Interviewer: The target is a bacterial Endonuclease III, a DNA repair enzyme. The site mixes acidic side chains, exposed loop backbone and small nonpolar patches, so a helical minibinder must supply polar partners and close packing side by side.

The target sequence is MAQRKVPVADILDNLQQLYPDAHCELNYTTPFELLIATILSAQCTDKRVNEITAPMFQQLNQPEHYLHLTQEEMEEHIKGLGLYKNKSKNILETCRILYEKYNSEVPQTHAELEALPGVGRKTANVVLSNAFGIPAIAVDTHVFRVGNRLGLANSDNVDEVERQLMKRIPKEKWTDAHHWLIWHGRRVCSSRNPQCGSCTLQSMCKFAQAEAKKAKKPVTKKPAKSKVKT

The starting binder is NRARAAFRSLRYFLARAFRMFRRRVAPAFESYRAFQAALAGRSGSGREKRRKAFEFLRQRLAAVRKQYVRQIRNFFENFLDDLRQ

Here is the predicted structure of the unmutated complex.
Amino acid sequence: MAQRKVPVADILDNLQQLYPDAHCELNYTTPFELLIATILSAQCTDKRVNEITAPMFQQLNQPEHYLHLTQEEMEEHIKGLGLYKNKSKNILETCRILYEKYNSEVPQTHAELEALPGVGRKTANVVLSNAFGIPAIAVDTHVFRVGNRLGLANSDNVDEVERQLMKRIPKEKWTDAHHWLIWHGRRVCSSRNPQCGSCTLQSMCKFAQAEAKKAKKPVTKKPAKSKVKT
Amino acid sequence: NRARAAFRSLRYFLARAFRMFRRRVAPAFESYRAFQAALAGRSGSGREKRRKAFEFLRQRLAAVRKQYVRQIRNFFENFLDDLRQ
């Protein structure tokens, strides 16, 4: 029996209905501020990054403002975030490059963005899609997990997941789909204990259907742990 | 066929650009209020603080407008490129 085809359009319509206001939750006004906020967001919540950047961007909202900061001064601005020593180094050098090479403007190509310290493929895609309106799908842990669970992708490789998502999703929806997958992964389709029973995508989700079949099978083996505490 | 798909794609891009624009306005005002609050704790005349706060808000709103125009331009350029190939 051939596998049922993934109903991409129906999945996207459902996600749009669930999250009609899905968007980048980092606060920013300019492409530069988004670039900095996205670098800071590595291994940090968007909420925590926003708490740091709210006062910081009042004074440090252009590359020129960073040129005279020492490493220690930059660290002081962001020390509430994980990886702040490396982030400080990368931000200071990125600002220097933007000032010296790009007239303090953020470049608009993958190659130029990814050449900046602290900027990988995911960060470049976030900036291109949200700040410049250039369609892209950033693949973070949520997009990776949810995309594979829904069958929109089938790969353990981040770059391949990105390619498969771009192939299956209409280009005009790439940016929104990125946010739909993130918001779904944060709210319903978590890494542990996904809420498949209440998920409106359940009937069209390969992962949820496989989980439902496991739950209907008789238990053939029990864990034999006698000292478990709550 | 192709024209219908291109038209739907253009309408979608324009609607999304407007949603993104709306989402930038509220944070600009929030940053302005935070800037006002920070100025309130510093020395200086109230008139000067109000002037600085207004200049800050004006610059933030101008940046939001610039972003909206840029996104519309990029969407149109991408749309035209898709029509060619």
């Amino acid at each position: 029996m051939a596998q049922r085809k993934v109903p991409v359009a129906d999945i996207l319509d459902n996600l749009q209905q669930l999250y009609p206001d899905a968007h980048c939750e980092l606060n920013y006004t300019t492409p530069f501020e988004l670039l900095i906020a996205t670098i800071l967001s590595a291994q940090c919540t968007d909420k925590r990054v926003n708490e740091i950047t709210a006062p910081m961007f009042q004074q440090l909202n252009q590359p020129e403002h960073y040129l005279h900061l020492t490493q220690e001064e930059m660290e002081e601005h962001i020390k509430g975030l994980g990886l702040y020593k490396n982030k400080s180094k990368n931000i200071l050098e990125t600002c220097r490059i933007l000032y010296e090479k790009y007239n303090s403007e953020v470049p608009q190509t993958h190659a130029e963005l990814e050449a900046l310290p602290g900027v990988g493929r995911k960060t470049a895609n976030v900036v291109l899609s949200n700040a410049f309106g250039i369609p892209a799908i950033a693949v973070d842990t949520h997009v990776f997990r949810v995309g594979n669970r829904l069958g929109l992708a089938n790969s353990d490789n981040v770059d391949e997941v990105e390619r498969q998502l771009m192939k299956r999703i209409p280009k005009e929806k790439w940016t929104d789909a990125h946010h739909w997958l993130i918001w779904h992964g944060r709210r319903v389709c978590s890494s542990r204990n996904p809420q498949c029973g209440s998920c409106t995508l359940q009937s069209m989700c390969k992962f949820a259907q496989a989980e439902a079949k496991k739950a209907k099978k008789p238990v053939t083996k029990k864990p034999a742990k006698s000292k478990v505490k709550t | 066929n192709r024209a219908r798909a291109a038209f739907r794609s253009l309408r979608y891009f324009l609607a999304r650009a407007f949603r993104m624009f709306r989402r930038r306005v509220a944070p600009a005002f929030e940053s302005y209020r935070a800037f006002q609050a920070a100025l309130a704790g510093r020395s200086g005349s109230g008139r000067e603080k109000r002037r600085k706060a207004f200049e800050f808000l004006r610059q933030r709103l101008a940046a939001v407008r610039k972003q909206y125009v840029r996104q519309i331009r990029n969407f149109f350029e991408n749309f035209l490129d898709d029509l060619r190939q």

How do they meet?

Designer: The binder's first helix runs past the target's E172, D176, H23 and Y28, while its second faces T29 to E33 and N130 to G133. Every structure here is computed, and every gain, loss or tie is an estimate rather than a measurement.

Interviewer: What happens when the binder takes S31L, V64H and N74M?

Designer: The modelled interface deteriorates sharply, leaving no reliable pose. In the starting binder, S31 has no steady contact, V64 grazes the target's T29, and N74 hydrogen-bonds to the backbone of F132. Methionine cannot replace that bond, but any of the mutations could be responsible.

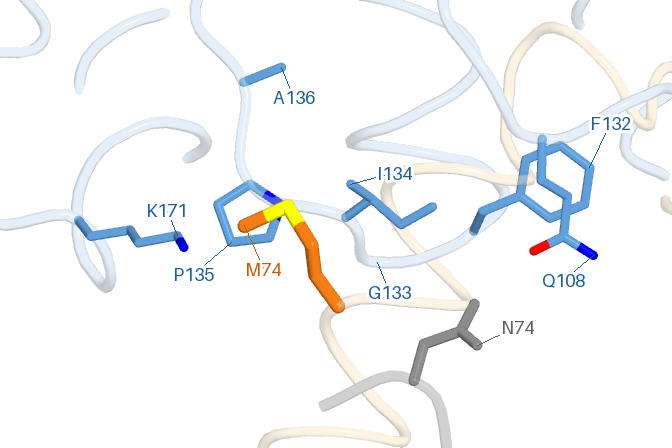
N74M is overlaid on the earlier pose near the target's F132 and G133, with the old side chain gray, the new one orange and target residues blue. Only one of the repeated predictions is pictured each time, with dashes for its possible hydrogen bonds; the text counts only contacts that most of the models share.

Interviewer: And A34I, F35L and Q67M?

Designer: The modelled interface improves, making this variant the current lead. On the first helix, I34 packs against the target's Q58, which alanine only brushed, while position 35 stays marginal. On the second, M67 gives up glutamine's bond to the target's A131 backbone but nestles against Y28, T29, T30, P31 and A131. A flexible nonpolar chain plausibly suits that patch, though the credit is shared.

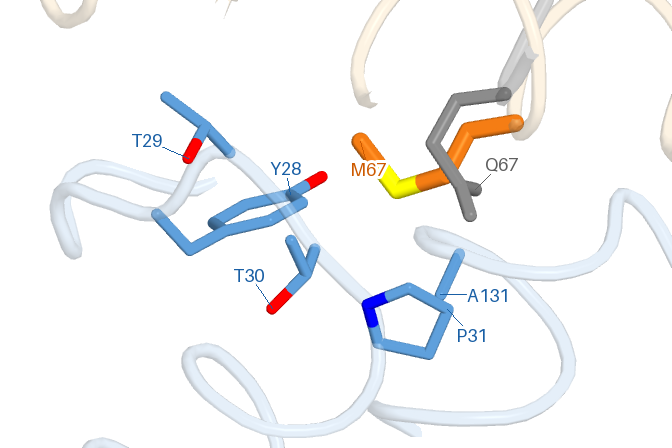
Q67M is shown with the target's Y28 to P31 and A131.

Interviewer: What about R24M, M67F and Q71D?

Designer: They cause a large deterioration, with no dependable placement of the binder. In the current lead, R24 bonds to the target's L26 and Y28 backbone, and Q71 to that of N130 and A131. Neither methionine nor aspartate can donate such bonds, and a rigid ring may fit M67's patch poorly.

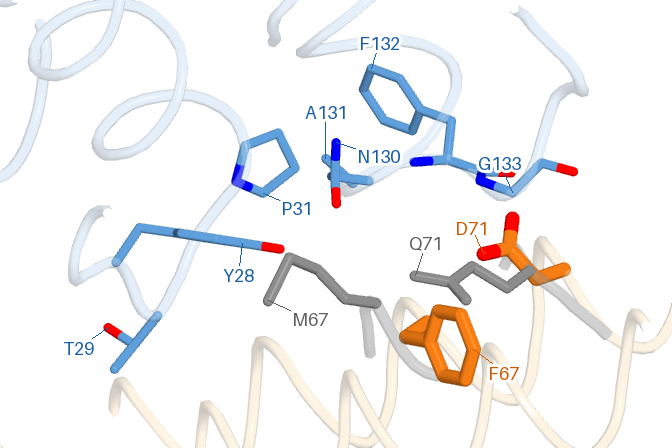
M67F and Q71D are overlaid on the earlier pose near the target's P31 and N130 to G133.

Interviewer: Suppose the binder gets R16F, L35I and R60Q.

Designer: The modelled interface deteriorates severely, and the pose becomes uncertain. L35 contributes little contact, but R16 rests on the target's T175 and D176, and R60 bonds to T29 and forms a salt bridge with E33. Removing positive charges beside acidic residues is a plausible cause.

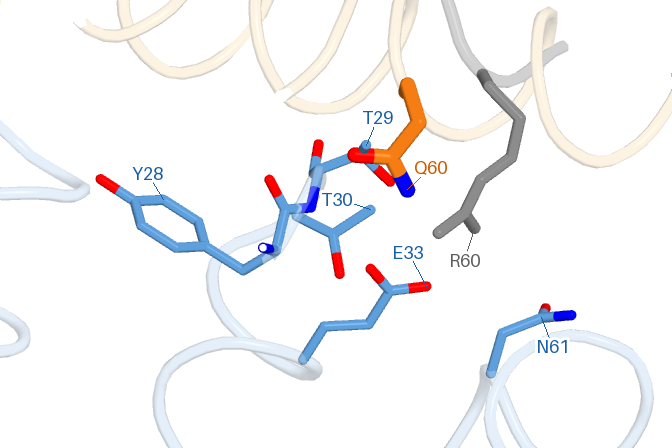
R60Q is overlaid on the earlier pose beside the target's T29 and E33.

Interviewer: How do Y12R, R24Y and M67E fare?

Designer: The deterioration is large, and no trustworthy pose emerges. The binder gives up Y12, which packs on the target's E172 and K173 and bonds to D176, as well as R24's backbone bonds. Glutamate would also bring a charge into M67's packing site, which is probably costly.

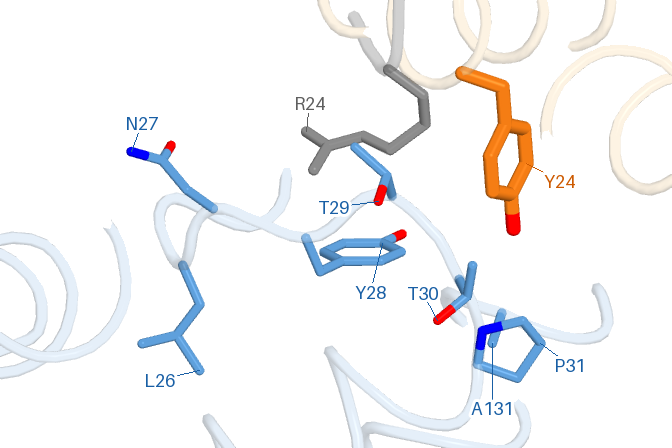
R24Y is shown near the target's L26, N27 and Y28.

Interviewer: What do R16T, R23M and R24Q do?

Designer: The modelled interface is essentially unchanged, so the current lead stays. The binder's T16 hydrogen-bonds to the target's D176. M23 keeps arginine's packing on the target's D21 and H23 without its polar bonds, and Q24 still touches Y28. These first-helix arginines appear replaceable, perhaps helped by new contacts from the binder's S9 and F13.

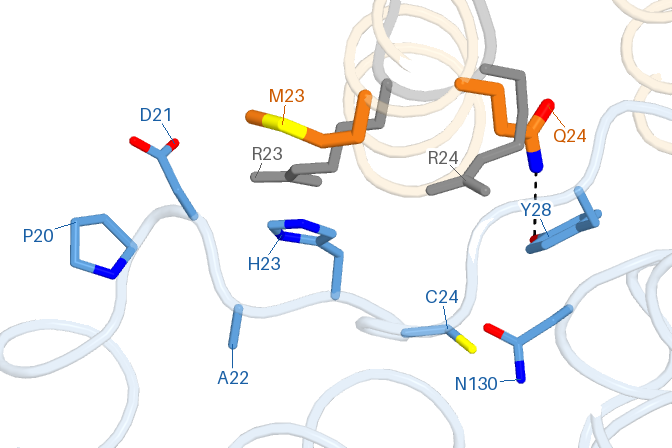
R23M and R24Q are shown with the target's D21, H23 and Y28.

Interviewer: And R23H, F56P and A63M?

Designer: Here the modelled interface deteriorates greatly. The binder's new histidine bonds to the target's D21 and H23, and M63 reaches T30 and Q62, but P56 loses phenylalanine's packing on Q58. Proline also lacks the backbone hydrogen a helix needs, so it may disturb the second helix.

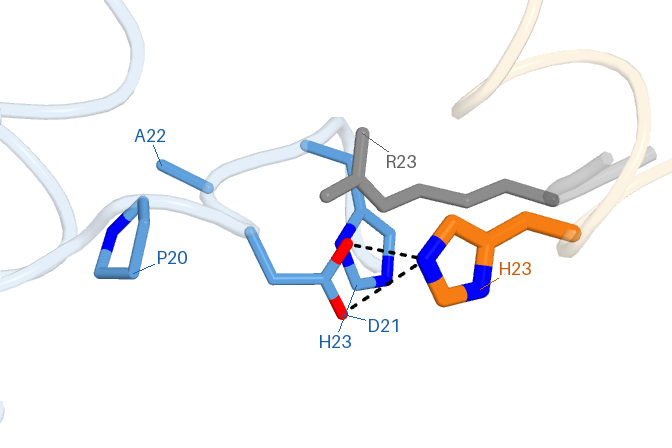
The binder's R23H is shown beside the target's D21 and H23.

Interviewer: What comes of R24N, R60K and N78L?

Designer: An improvement in the modelled interface, and this becomes the current lead. The binder's N24 still packs on the target's Y28, and K60 preserves arginine's bond to T29 and salt bridge with E33. L78, late in the second helix, settles onto the target's P135, which asparagine only skimmed. That nonpolar pairing may explain the gain, though it is not isolated.

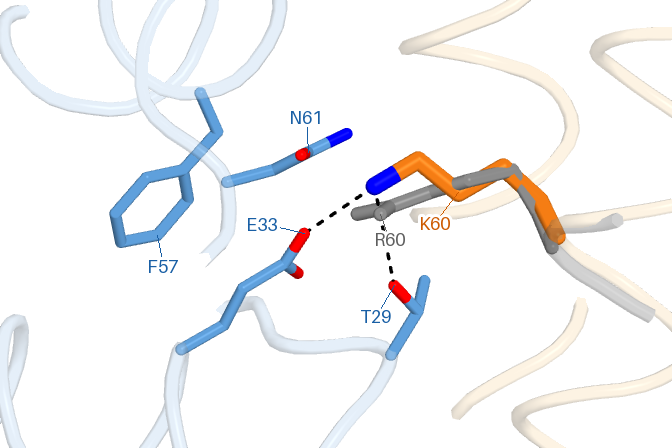
R60K is shown with the target's T29 and E33.

Interviewer: What about P27V alone?

Designer: The modelled interface improves, and valine is carried into the current lead. Proline touched the target's N27; valine packs on both N27 and T29 and may let the first helix form more regularly. The binder's S9 and F13 gain contact with the target's E172, while its Q71 loses its bonds to the target's backbone, suggesting a small shift in seating.

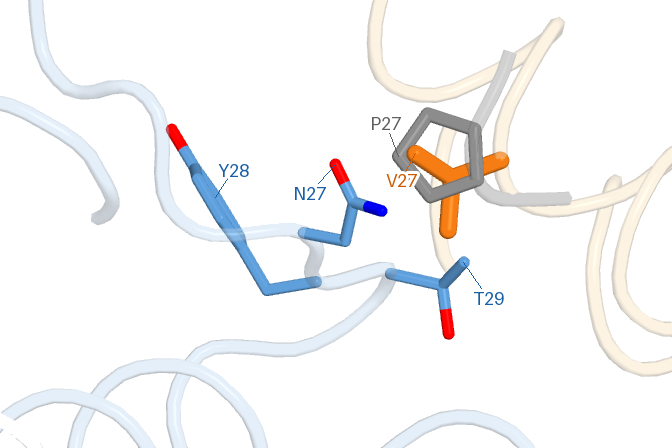
The binder's P27V is shown beside the target's N27, Y28 and T29.

Interviewer: How about R23V, S31F and K60S?

Designer: The modelled interface deteriorates drastically, with no credible pose. In the current lead, R23 bonds to the target's H23, the backbone of S31 to Q58, and K60 to T29 and E33. Serine cannot form lysine's salt bridge, and a bulky ring at 31 might crowd the target.

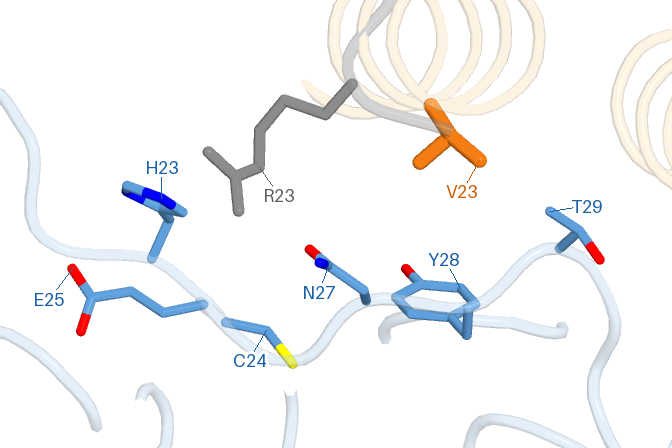
R23V is overlaid on the earlier pose near the target's H23 and C24.

Interviewer: And L35F, A63V and M67F?

Designer: Together they bring a steep deterioration. The binder's position 35 remains peripheral, and V63 packs on the target's T30. F67, however, holds only T30 and P31, losing Y28, T29 and A131. The ring seems unable to follow the surface as methionine does.

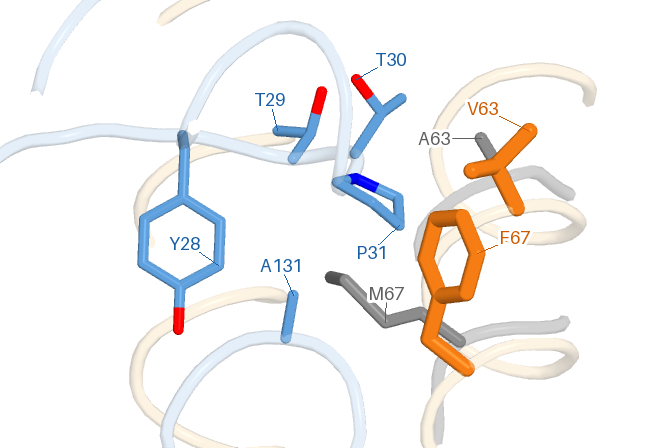
M67F and A63V are shown with the target's Y28 to P31 and A131.

Interviewer: What follows from N24K, I34V and N74H?

Designer: The modelled interface holds about level, and the current lead is kept. The binder's K24 retains packing on the target's Y28 but drops the backbone bond, and V34 loses A54 and scarcely reaches Q58. H74 trades the bond to the target's F132 for packing on I134. The binder's Q71 regains its backbone bonds, perhaps compensating.

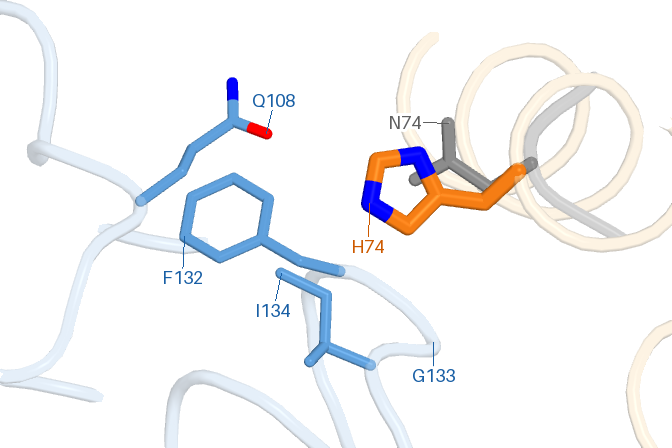
N74H is shown near the target's F132, G133 and I134.

Interviewer: Suppose the mutations are R23Y, I34L and V64N.

Designer: The modelled interface deteriorates heavily, and the binder has no clear placement. In the current lead, R23 meets the target's H23, I34 packs on A54 and Q58, and V64 sits on T29. A polar amide may serve that last contact poorly, but the other changes could matter as much.

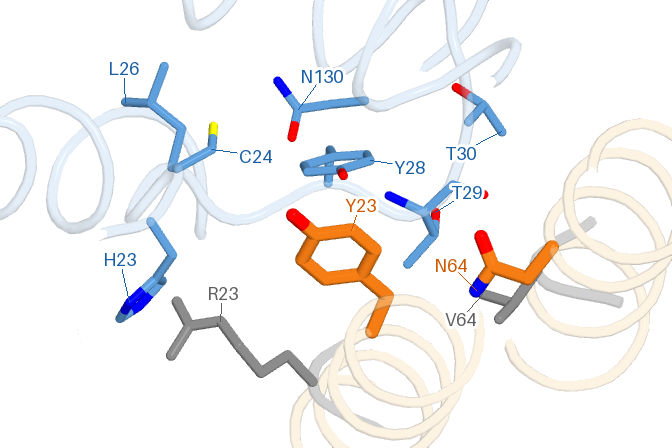
R23Y and V64N are overlaid on the earlier pose near the target's H23, Y28 and T29.

Interviewer: What does R23H do by itself?

Designer: It leaves the modelled interface much the same, and is not carried forward. The binder's histidine packs on the target's H23 without arginine's hydrogen bond, so that bond looks dispensable. This also points toward F56P or A63M as the trouble in the earlier variant containing R23H.

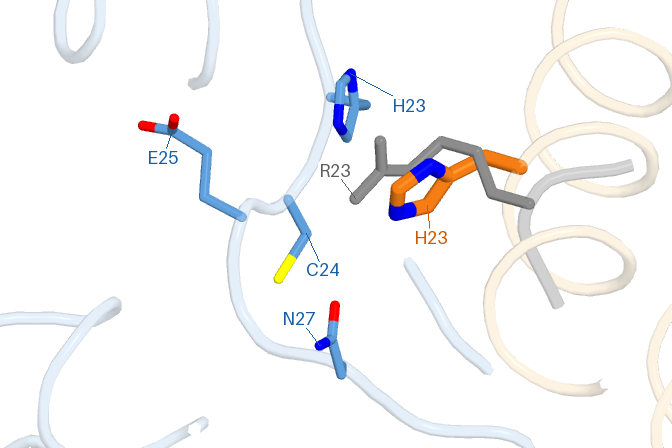
The binder's R23H is shown with the target's H23, C24 and E25.

Interviewer: And V27S, K60A and V64T?

Designer: The modelled interface deteriorates by a wide margin. The binder's S27 only skims the target's N27 to T29. A60 still touches T29 but loses both the hydrogen bond and the salt bridge with E33. T64 gains a bond to the T29 backbone, apparently too little to offset the lost packing and charge.

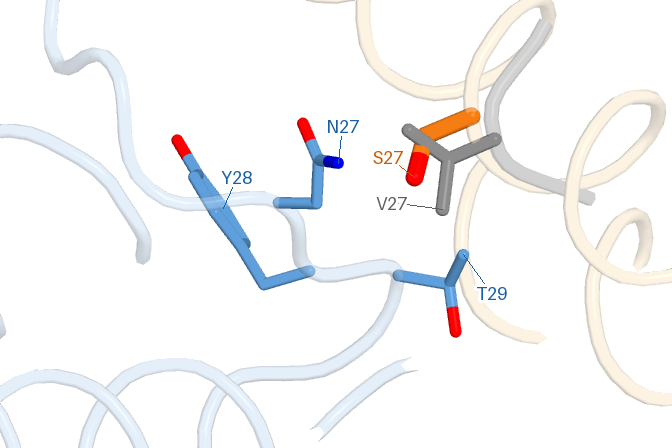
The binder's V27S is shown beside the target's N27, Y28 and T29.

Interviewer: Which design comes out best overall?

Designer: The one carrying R24N, P27V, A34I, F35L, R60K, Q67M and N78L. Its modelled interface is confidently placed and greatly improved over the start.

Its sequence is NRARAAFRSLRYFLARAFRMFRRNVAVAFESYRILQAALAGRSGSGREKRRKAFEFLRQKLAAVRKMYVRQIRNFFELFLDDLRQ

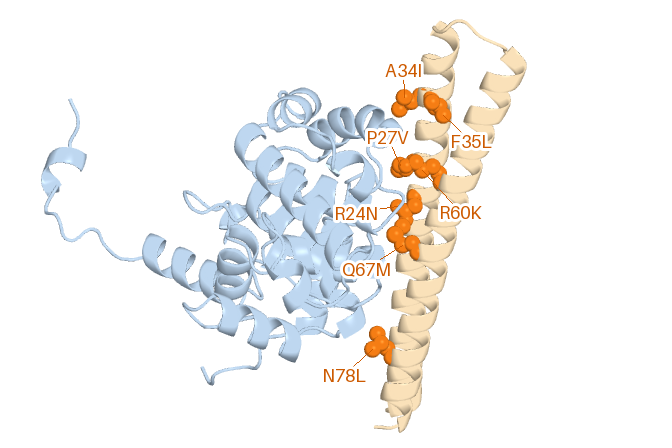
The final complex shows the target in pale blue and the binder in pale orange, with side chains that differ from the start as orange spheres.

Interviewer: So what does this target want from a binder?

Designer: The predictions favor nonpolar packing around the target's N27 to P31, from binder valines at 27 and 64 and a flexible methionine at 67. Beside these, they favor lysine or arginine at 60, facing the target's E33. Farther out, the binder's I34 and F56 pack on the target's Q58, and its L78 on P135. The binder's Y12 and R16 engage the target's D176, while its Q71 and N74 line the stretch around F132. Binder positions 23 and 24 accept several side chains that keep their packing.

The predictions argue against an uncharged residue at 60, a ring or acid at 67, an acid at 71, polar residues at 64 and proline at 56. Those warnings all come from combined mutations, and only valine at 27 shows a predicted benefit on its own.